Mutating a nanobody against the UPF0235 protein VDG1235_2232

The target was the UPF0235 protein VDG1235_2232 from Verrucomicrobiota, possibly a single domain of it: MPSSPTSQHILSVKVLPNASRSEIAGWLEDGSLKIRIQSPPQDGKANKALIAFLAKETGVSKNQISIARGETSRQKLIAFERLSSSQWQRLPRP

The starting binder was a nanobody of 113 residues: DVQLQASGGGSVQAGGSLRLSCVASQNLYGVREVGWYRQVPGSQRERVALIAGPFTEYAGSVEGRFTISRDNAKNSIYLQMNNLKPEDSAVYYCRAEFRTAYWGQGTQVTVSS

A model of the two together, with the target as the first chain:
């Protein structure tokens, strides 16, 4: 399918801030990816750290990643733009 | 491989309702996303609705009229379509994405004025 706005990759995540290191901690039963973030939760710091972490894990630049829903919640919907199939597959599976 | 079987399409007059069903051949634990897409001949397939984790998202053209839901015990995904319009006429495909995407075979919805 050629790229269209509906071909963006969408990922539900549960963020656990104040971790000793940033890491993927598994999958929840609802399909959300559980991610520990080495950052305080306040003032958007965890959000910036989350985007940086996801960019590193997938190999994309930060400007390809946005928080579509849940900006002020630990439960977030993440959108990736222009993500190749191989980049998408770099995220681990449960 | 995951198999998805879509059903529930049909012909209905404008203003009517239909409920689409999609049964998966295995449970949907760990699924990253489930959704419904639609396609009119000659056009690209468009996303209509999705569930990802606790989130539900809709195309603007169907928001307020369509409701996606799932029943994990029945390995099923549903699309309740209310107040149907002729522009909703399309083949509707269910989709489930684990590591890769799996698609249903489609079910035709035809809305006459």
């Amino acid at each position: 399918m050629p790229s269209s706005p509906t071909s963006q990759h969408i990922l539900s995540v549960k963020v656990l801030p104040n971790a000793s290191r940033s890491e993927i901690a598994g999958w929840l039963e609802d399909g959300s990816l559980k991610i520990r973030i080495q950052s305080p939760p306040q003032d958007g710091k965890a959000n910036k750290a989350l985007i940086a972490f996801l960019a590193k894990e997938t190999g994309v630049s930060k400007n390809q990643i946005s928080i579509a829903r849940g900006e002020t919640s630990r439960q977030k919907l993440i959108a990736f733009e222009r993500l190749s199939s191989s980049q998408w597959q770099r995220l681990p599976r449960p | 491989d995951v198999q998805l079987q879509a059903s529930g399409g049909g012909s209905v007059q404008a203003g009517g309702s239909l409920r689409l069903s999609c049964v998966a051949s295995q449970n949907l634990y760990g699924v990253r996303e489930v959704g419904w897409y639609r396609q009119v001949p000659g056009s690209q397939r468009e996303r209509v609705a999705l569930i990802a984790g606790p989130f539900t998202e809709y195309a603007g053209s169907v928001e307020g009229r369509f409701t996606i839901s799932r029943d994990n015990a029945k390995n099923s995904i549903y699309l309740q379509m209310n107040n149907l319009k002729p522009e909703d006429s399309a083949v509707y495909y269910c989709r489930a994405e684990f590591r890769t995407a799996y698609w249903g075979q489609g079910t035709q919805v035809t809305v006459s004025s």

The site spanned strands, loops and a helix of the target. From the nanobody's CDR2, Phe55 lay against target strand residues Arg69, Gln75, Lys76 and Leu77, flanked by binder residues Pro54 and Glu57. Arg32 of CDR1 packed against the target's Trp27 and Trp88, while Glu97 and Arg99 of CDR3 met the target's helical Trp88 and Gln89 and its loop residue Arg93. Numbering runs sequentially along each chain and follows no antibody scheme.

Every structure and every effect on binding described here was a computed estimate, not a measurement. Each design was made by mutating the incumbent, the best nanobody so far, and was compared with it.

Tyrosine in place of Phe55 was predicted to be damaging. The new ring kept the contacts with target Arg69, Gln75, Lys76 and Leu77 and added a hydrogen bond to the backbone of Gln75, while binder Arg32 gained packing against target Leu91. These gains did not explain the result, although the cost of partly burying a hydroxyl may have outweighed them.

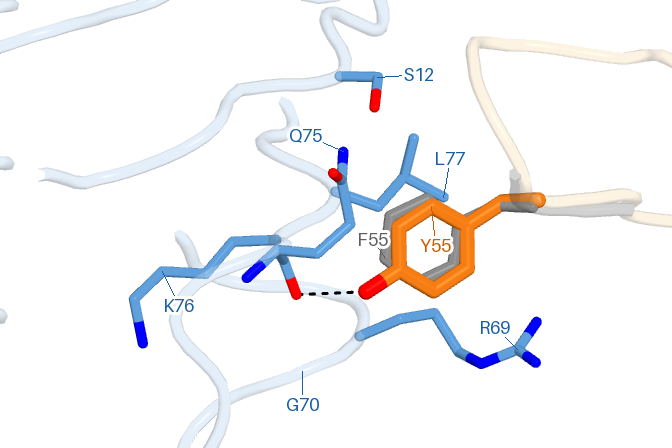
Tyrosine (orange) in place of Phe55 (gray), with target residues including Arg69, Gln75, Lys76 and Leu77 in blue. Dashes in these pictures mark polar contacts in a single prediction; the description keeps to bonds found in a majority of the models.

With valine in place of Leu50, in CDR2, the prediction was essentially unchanged. Leucine had made no steady contact, whereas valine packed against the target's strand residue Ile10, as did binder Ala52. This small hydrophobic contact apparently added little, and the incumbent kept its leucine.

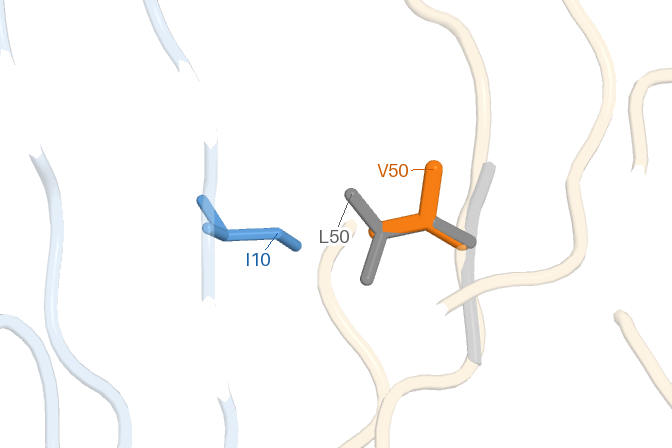
Valine in place of Leu50, beside target Ile10.

Tyrosine in place of Gly30, in CDR1, was predicted to be severely damaging. Glycine had only grazed target Glu29, Gly31 and Pro94, and the mutant could not be placed on the target with confidence. There were therefore no reliable new contacts from which to read a cause.

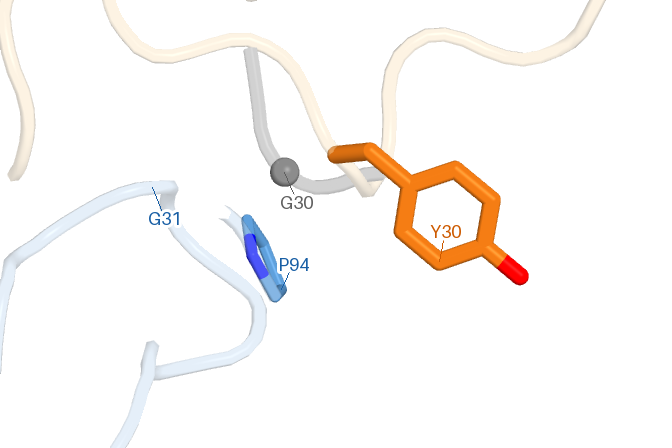
Tyrosine in place of Gly30, overlaid on the earlier pose near target Gly31 and Pro94.

The next design, with tyrosine in place of Arg99, was predicted to be tolerated. Arginine had packed against target Gln89 and Arg93, bringing two positive charges close together. Tyrosine kept the packing, removed the like charge and formed a hydrogen bond to the backbone of Gln89. Evidently, relieving the repulsion in this way was not enough to displace the incumbent.

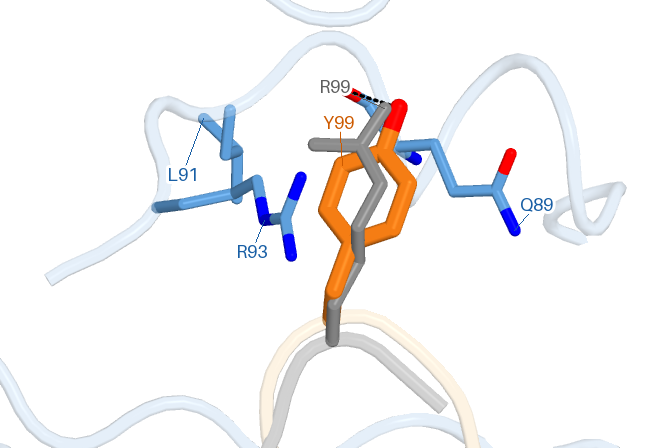
Tyrosine in place of Arg99, with target Gln89, Leu91 and Arg93.

For leucine in place of Phe55, the predicted damage was severe. No dependable binding arrangement emerged. Leucine is hydrophobic but lacks a broad, flat face, so the patch formed by target Arg69, Gln75, Lys76 and Leu77 probably needed the shape of a ring as well as a nonpolar partner.

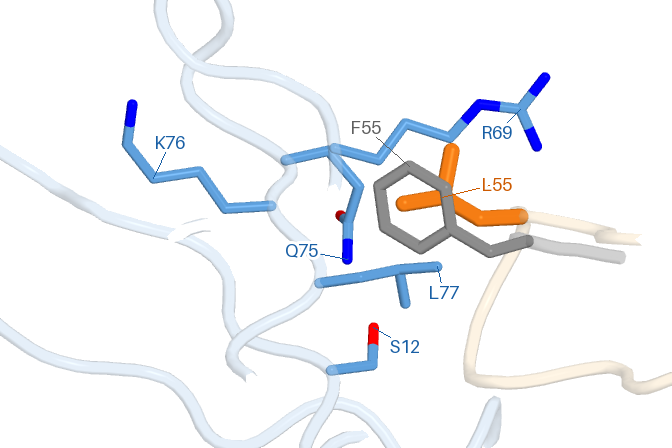
Leucine in place of Phe55, with target Ser12, Arg69, Gln75, Lys76 and Leu77.

Aspartate in place of Gly53, together with proline in place of Phe55, was predicted to be highly damaging. The position of the nanobody became uncertain. Gly53 had sat lightly against target Ser12, Asp30 and Ser32, so aspartate could have brought both bulk and a like charge near Asp30, while proline removed the ring and constrained the loop. Either mutation might have been responsible.

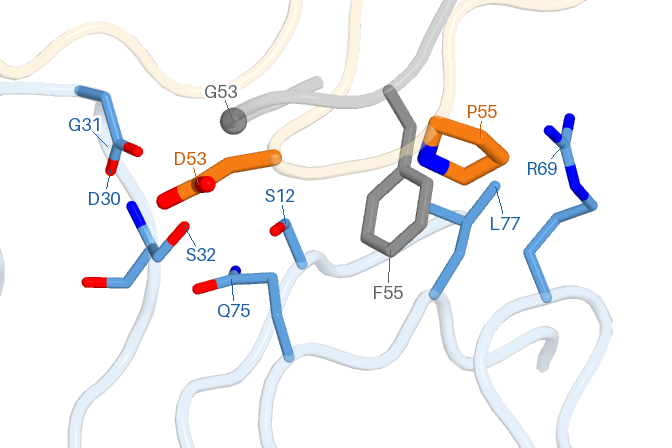
Aspartate and proline in place of Gly53 and Phe55, overlaid on the earlier pose near target Ser12, Asp30, Arg69 and Leu77.

Arginine in place of Gly53, on its own, was also predicted to be severely damaging. Although a positive charge might have complemented target Asp30, no convincing complex formed in the model. The position may have lacked room for a side chain, or required a backbone conformation that glycine adopts most easily.

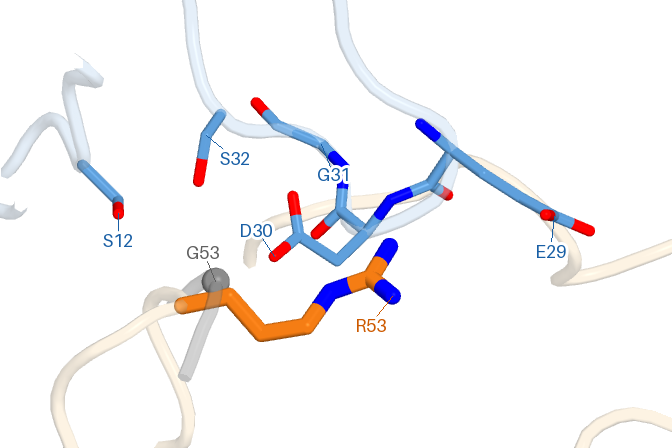
Arginine in place of Gly53, overlaid on the earlier pose near target Ser12, Asp30 and Ser32.

Aspartate in place of Glu97 was predicted to be neutral. Both acids packed against target Trp88 and hydrogen-bonded to it, and binder Arg32 gained a bond to that residue's backbone. A carboxylate on either length of side chain seemed able to serve the tryptophan. Glutamate was retained.

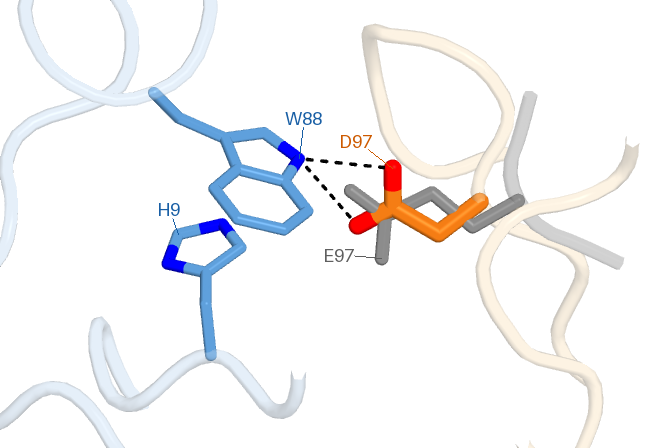
Aspartate in place of Glu97, with target His9 and Trp88.

A design with leucine in place of Glu57 and glutamine in place of Arg99 was predicted to be advantageous. Leu57 gave up a salt bridge to target Arg69 but still packed against Arg69 and Leu77, a suitable neighbor for a nonpolar side chain. Gln99 kept the packing against target Gln89 and Arg93 without the like charge, and made hydrogen bonds to Trp88, through its own backbone, and to the backbones of Gln89 and Leu91. Neither mutation could be credited alone, and both passed into the new incumbent.

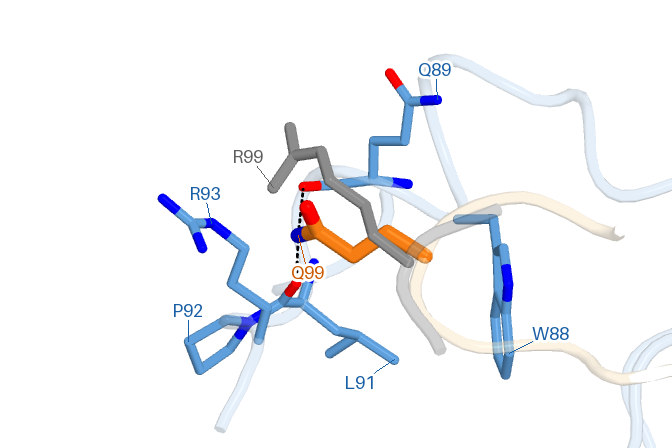
Glutamine in place of Arg99, with target Trp88, Gln89, Leu91, Pro92 and Arg93.

Combining asparagine in place of Gly53 with arginine in place of Glu97 was predicted to be very damaging. The model could not settle on a placement. Asparagine may have crowded the approach to target Ser12, Asp30 and Ser32, and arginine removed the carboxylate that had bonded to target Trp88. Their effects could not be separated.

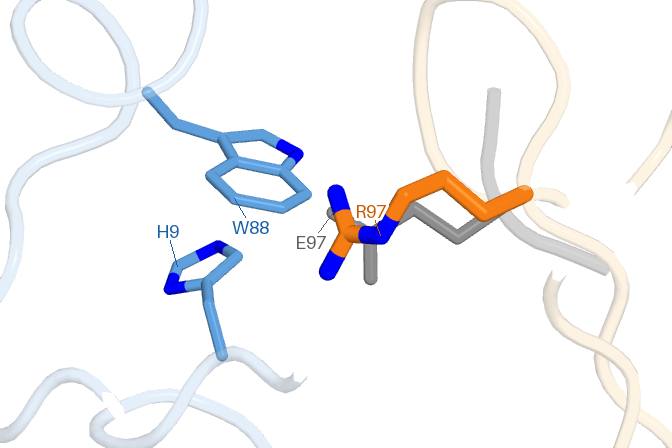
Arginine in place of Glu97, overlaid on the earlier pose near target His9 and Trp88.

Arginine in place of Pro54, paired with isoleucine in place of Thr100, was predicted to be damaging. Arg54 preserved the packing against target Gln75 and added a salt bridge to target Asp30, while residue 100 only brushed target Gln89 before and after. The contacts offered no explanation, though losing proline may have loosened CDR2.

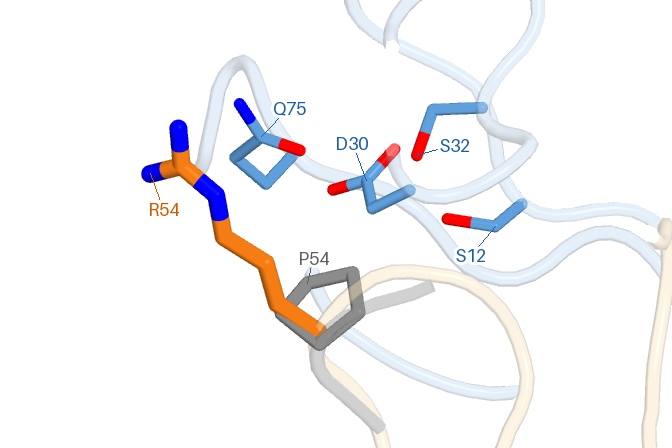
Arginine in place of Pro54, with target Ser12, Asp30, Ser32 and Gln75.

Tyrosine in place of Gly30, made this time alongside Leu57 and Gln99, was predicted to be advantageous. Where glycine had scarcely made contact, tyrosine packed against target Trp27, Leu28, Glu29 and Pro94, and its backbone hydrogen-bonded to that of Glu29. This largely nonpolar surface plausibly suited a broad ring. The same mutation had been severely damaging in the starting design, so its value appeared to depend on one or both of the intervening changes, for reasons the contacts did not reveal. This design became the incumbent.

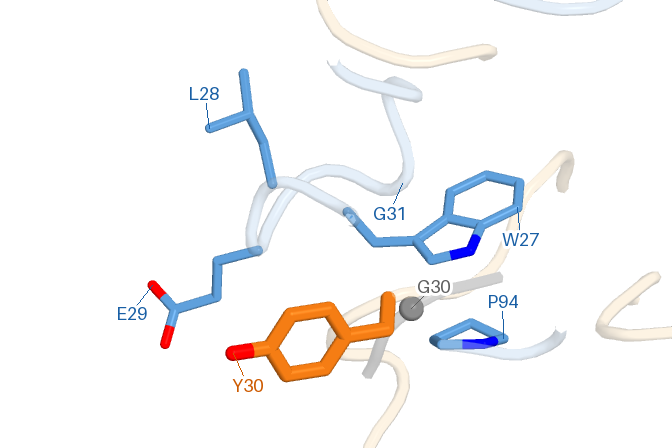
Tyrosine in place of Gly30, with target Trp27, Leu28, Glu29, Gly31 and Pro94.

Severe damage was predicted for serine in place of Gly53 together with asparagine in place of Gln99. No trustworthy complex was obtained. Gln99 had packed against target Gln89 and Arg93 and bonded to the backbone of Leu91, which a shorter amide might not reach. Serine, however, also put a side chain at position 53, so asparagine could not be judged separately.

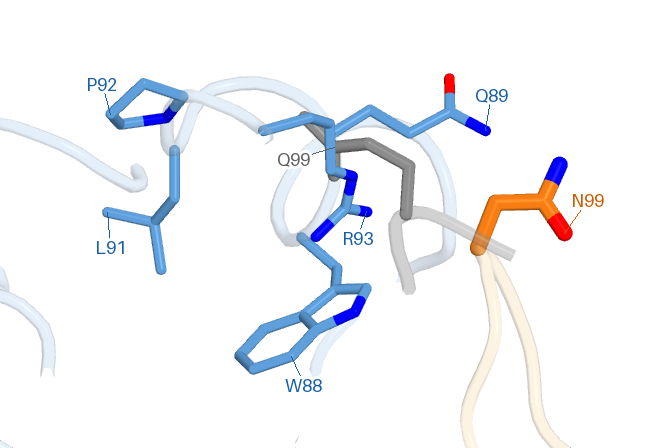
Asparagine in place of Gln99, with target Trp88, Gln89, Leu91, Pro92 and Arg93.

Histidine in place of Tyr30 was predicted to be damaging. It retained the backbone hydrogen bond to target Glu29 and the contact with Pro94, but lost the packing against Trp27, Leu28 and Glu29. The smaller, more polar ring presumably covered too little of this surface.

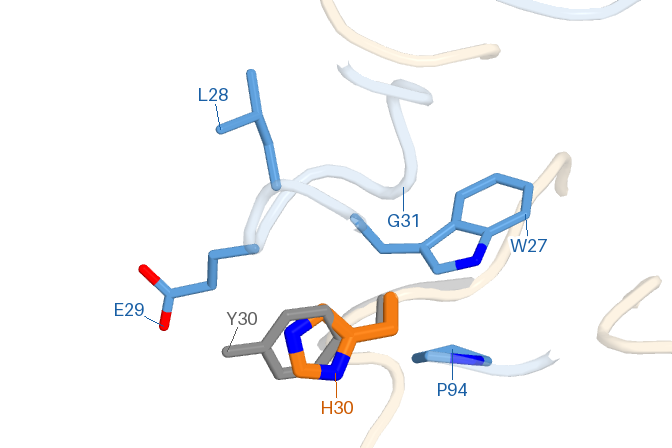
Histidine in place of Tyr30, with target Trp27, Leu28, Glu29, Gly31 and Pro94.

Serine in place of the nanobody's Arg32 was predicted to be advantageous. In the incumbent, arginine had packed against target Trp27 and Trp88 and bonded to the backbone of Pro92. Serine kept only the Trp27 contact, while binder Phe55 gained packing against target Ser12. Removing a long, charged side chain may have let the nanobody seat more comfortably. Serine was carried forward in the new incumbent.

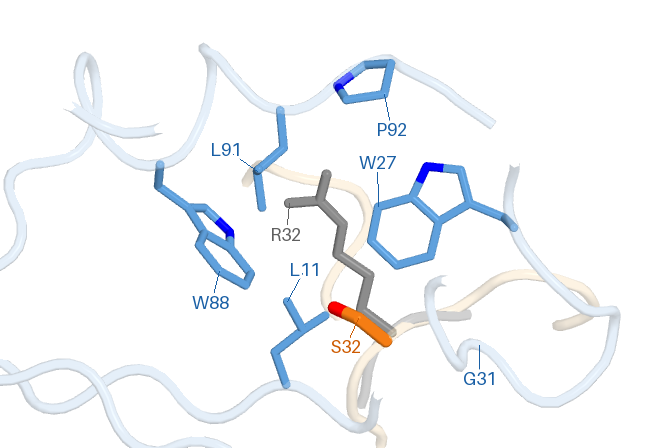
Serine in place of binder Arg32, with target Leu11, Trp27, Trp88, Leu91 and Pro92.

A design carrying phenylalanine in place of Tyr30 and arginine in place of Gly53 was predicted to be severely damaging. It yielded no reliable placement. Gly53 by then shared a backbone hydrogen bond with target Asp30, which arginine could have disturbed. Because Arg53 alone had been so harmful earlier, the result said little about whether Tyr30 needed its hydroxyl to sit against target Trp27, Leu28, Glu29 and Pro94.

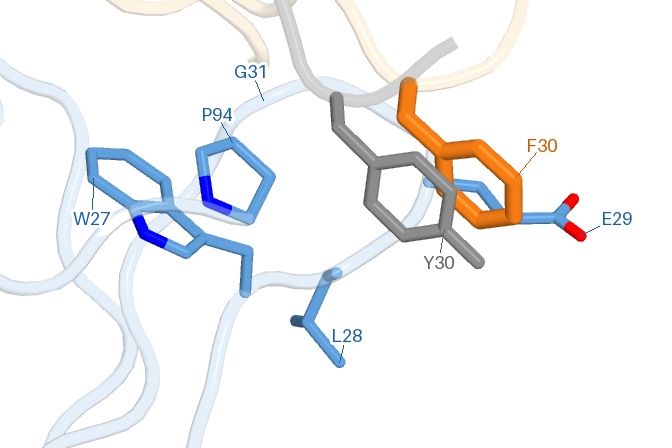
Phenylalanine in place of Tyr30, overlaid on the earlier pose near target Trp27, Leu28, Glu29 and Pro94.

Proline in place of Gly53 was likewise predicted to be highly damaging. The binding arrangement was again unresolved. Proline restricts the backbone and has no amide hydrogen, either of which might have upset the pairing with target Asp30. More generally, every design that replaced this glycine had fared very poorly, suggesting a need for its small size or conformational freedom.

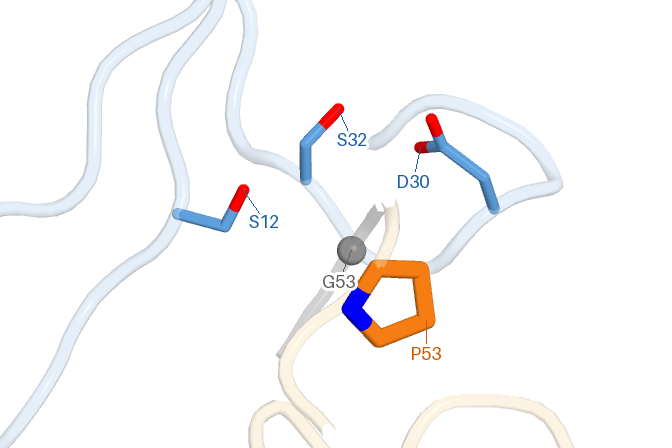
Proline in place of Gly53, with target Ser12, Asp30 and Ser32.

Aspartate in place of Leu50, with tyrosine in place of Leu57, was predicted to be severely damaging. Like the leucine before it, Asp50 only skimmed target Ile10, but it put a charge beside that nonpolar residue. Tyr57 lost the packing against target Leu77 and merely grazed Arg69, and the framework residue Arg47 lost its hydrogen bond to target Gln8. Both mutations may have contributed, and neither was kept.

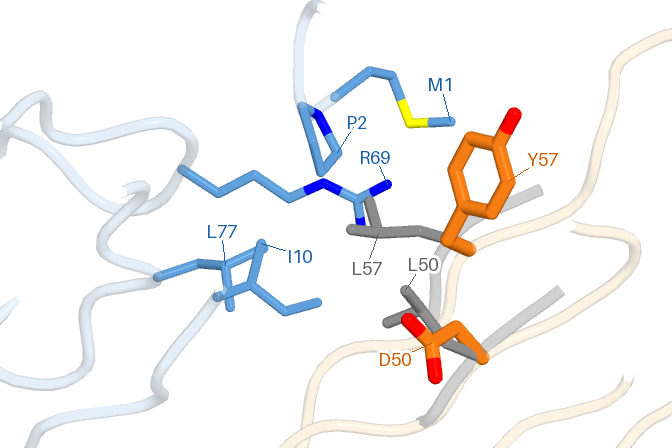
Aspartate and tyrosine in place of Leu50 and Leu57, with target residues including Ile10, Arg69 and Leu77.

The best design overall carried Tyr30, Ser32, Leu57 and Gln99. It had a confidently modelled interface and was predicted to bind far better than the starting nanobody.

Its sequence was: DVQLQASGGGSVQAGGSLRLSCVASQNLYYVSEVGWYRQVPGSQRERVALIAGPFTLYAGSVEGRFTISRDNAKNSIYLQMNNLKPEDSAVYYCRAEFQTAYWGQGTQVTVSS

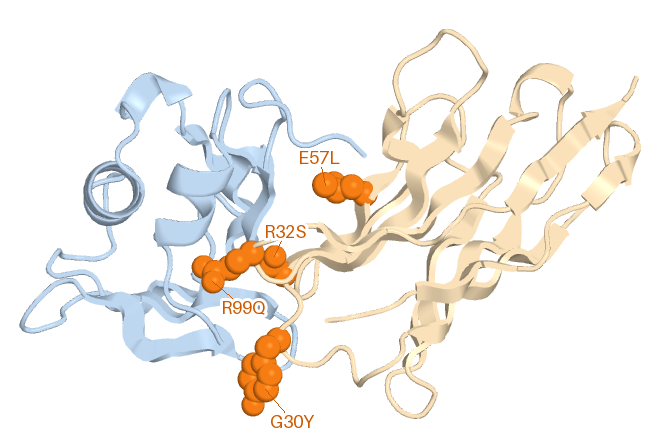
The final complex, with the target in pale blue, the nanobody in pale orange and the side chains that differ from the start as orange spheres.

The predictions favored a binder with two well-fitted aromatic rings. One was Phe55, against target Ser12, Arg69, Gln75, Lys76 and Leu77, where neither tyrosine nor leucine was an adequate substitute. The other was Tyr30, against target Trp27, Leu28, Glu29 and Pro94, which outperformed histidine but helped only once Leu57 and Gln99 were present. They also favored glycine at 53 next to target Asp30, a small serine at 32 beside target Trp27, and an acid of either length at 97 for target Trp88. Leucine at 57, on target Leu77, and a neutral glutamine at 99, bonding to the target backbone near Arg93, were favored as a pair. Binder Tyr29, Arg47 and Pro54 completed the interface at target Glu29, Gln8 and Gln75, respectively.

Above all, the predictions argued against replacing Gly53 or removing the ring at 55. Arginine at 54 or 97, aspartate at 50 and tyrosine at 57 also merited caution, although each was tested only alongside another mutation. An extra hydrogen bond or salt bridge did not guarantee better predicted binding on this target, where the fit of each side chain appeared to matter more.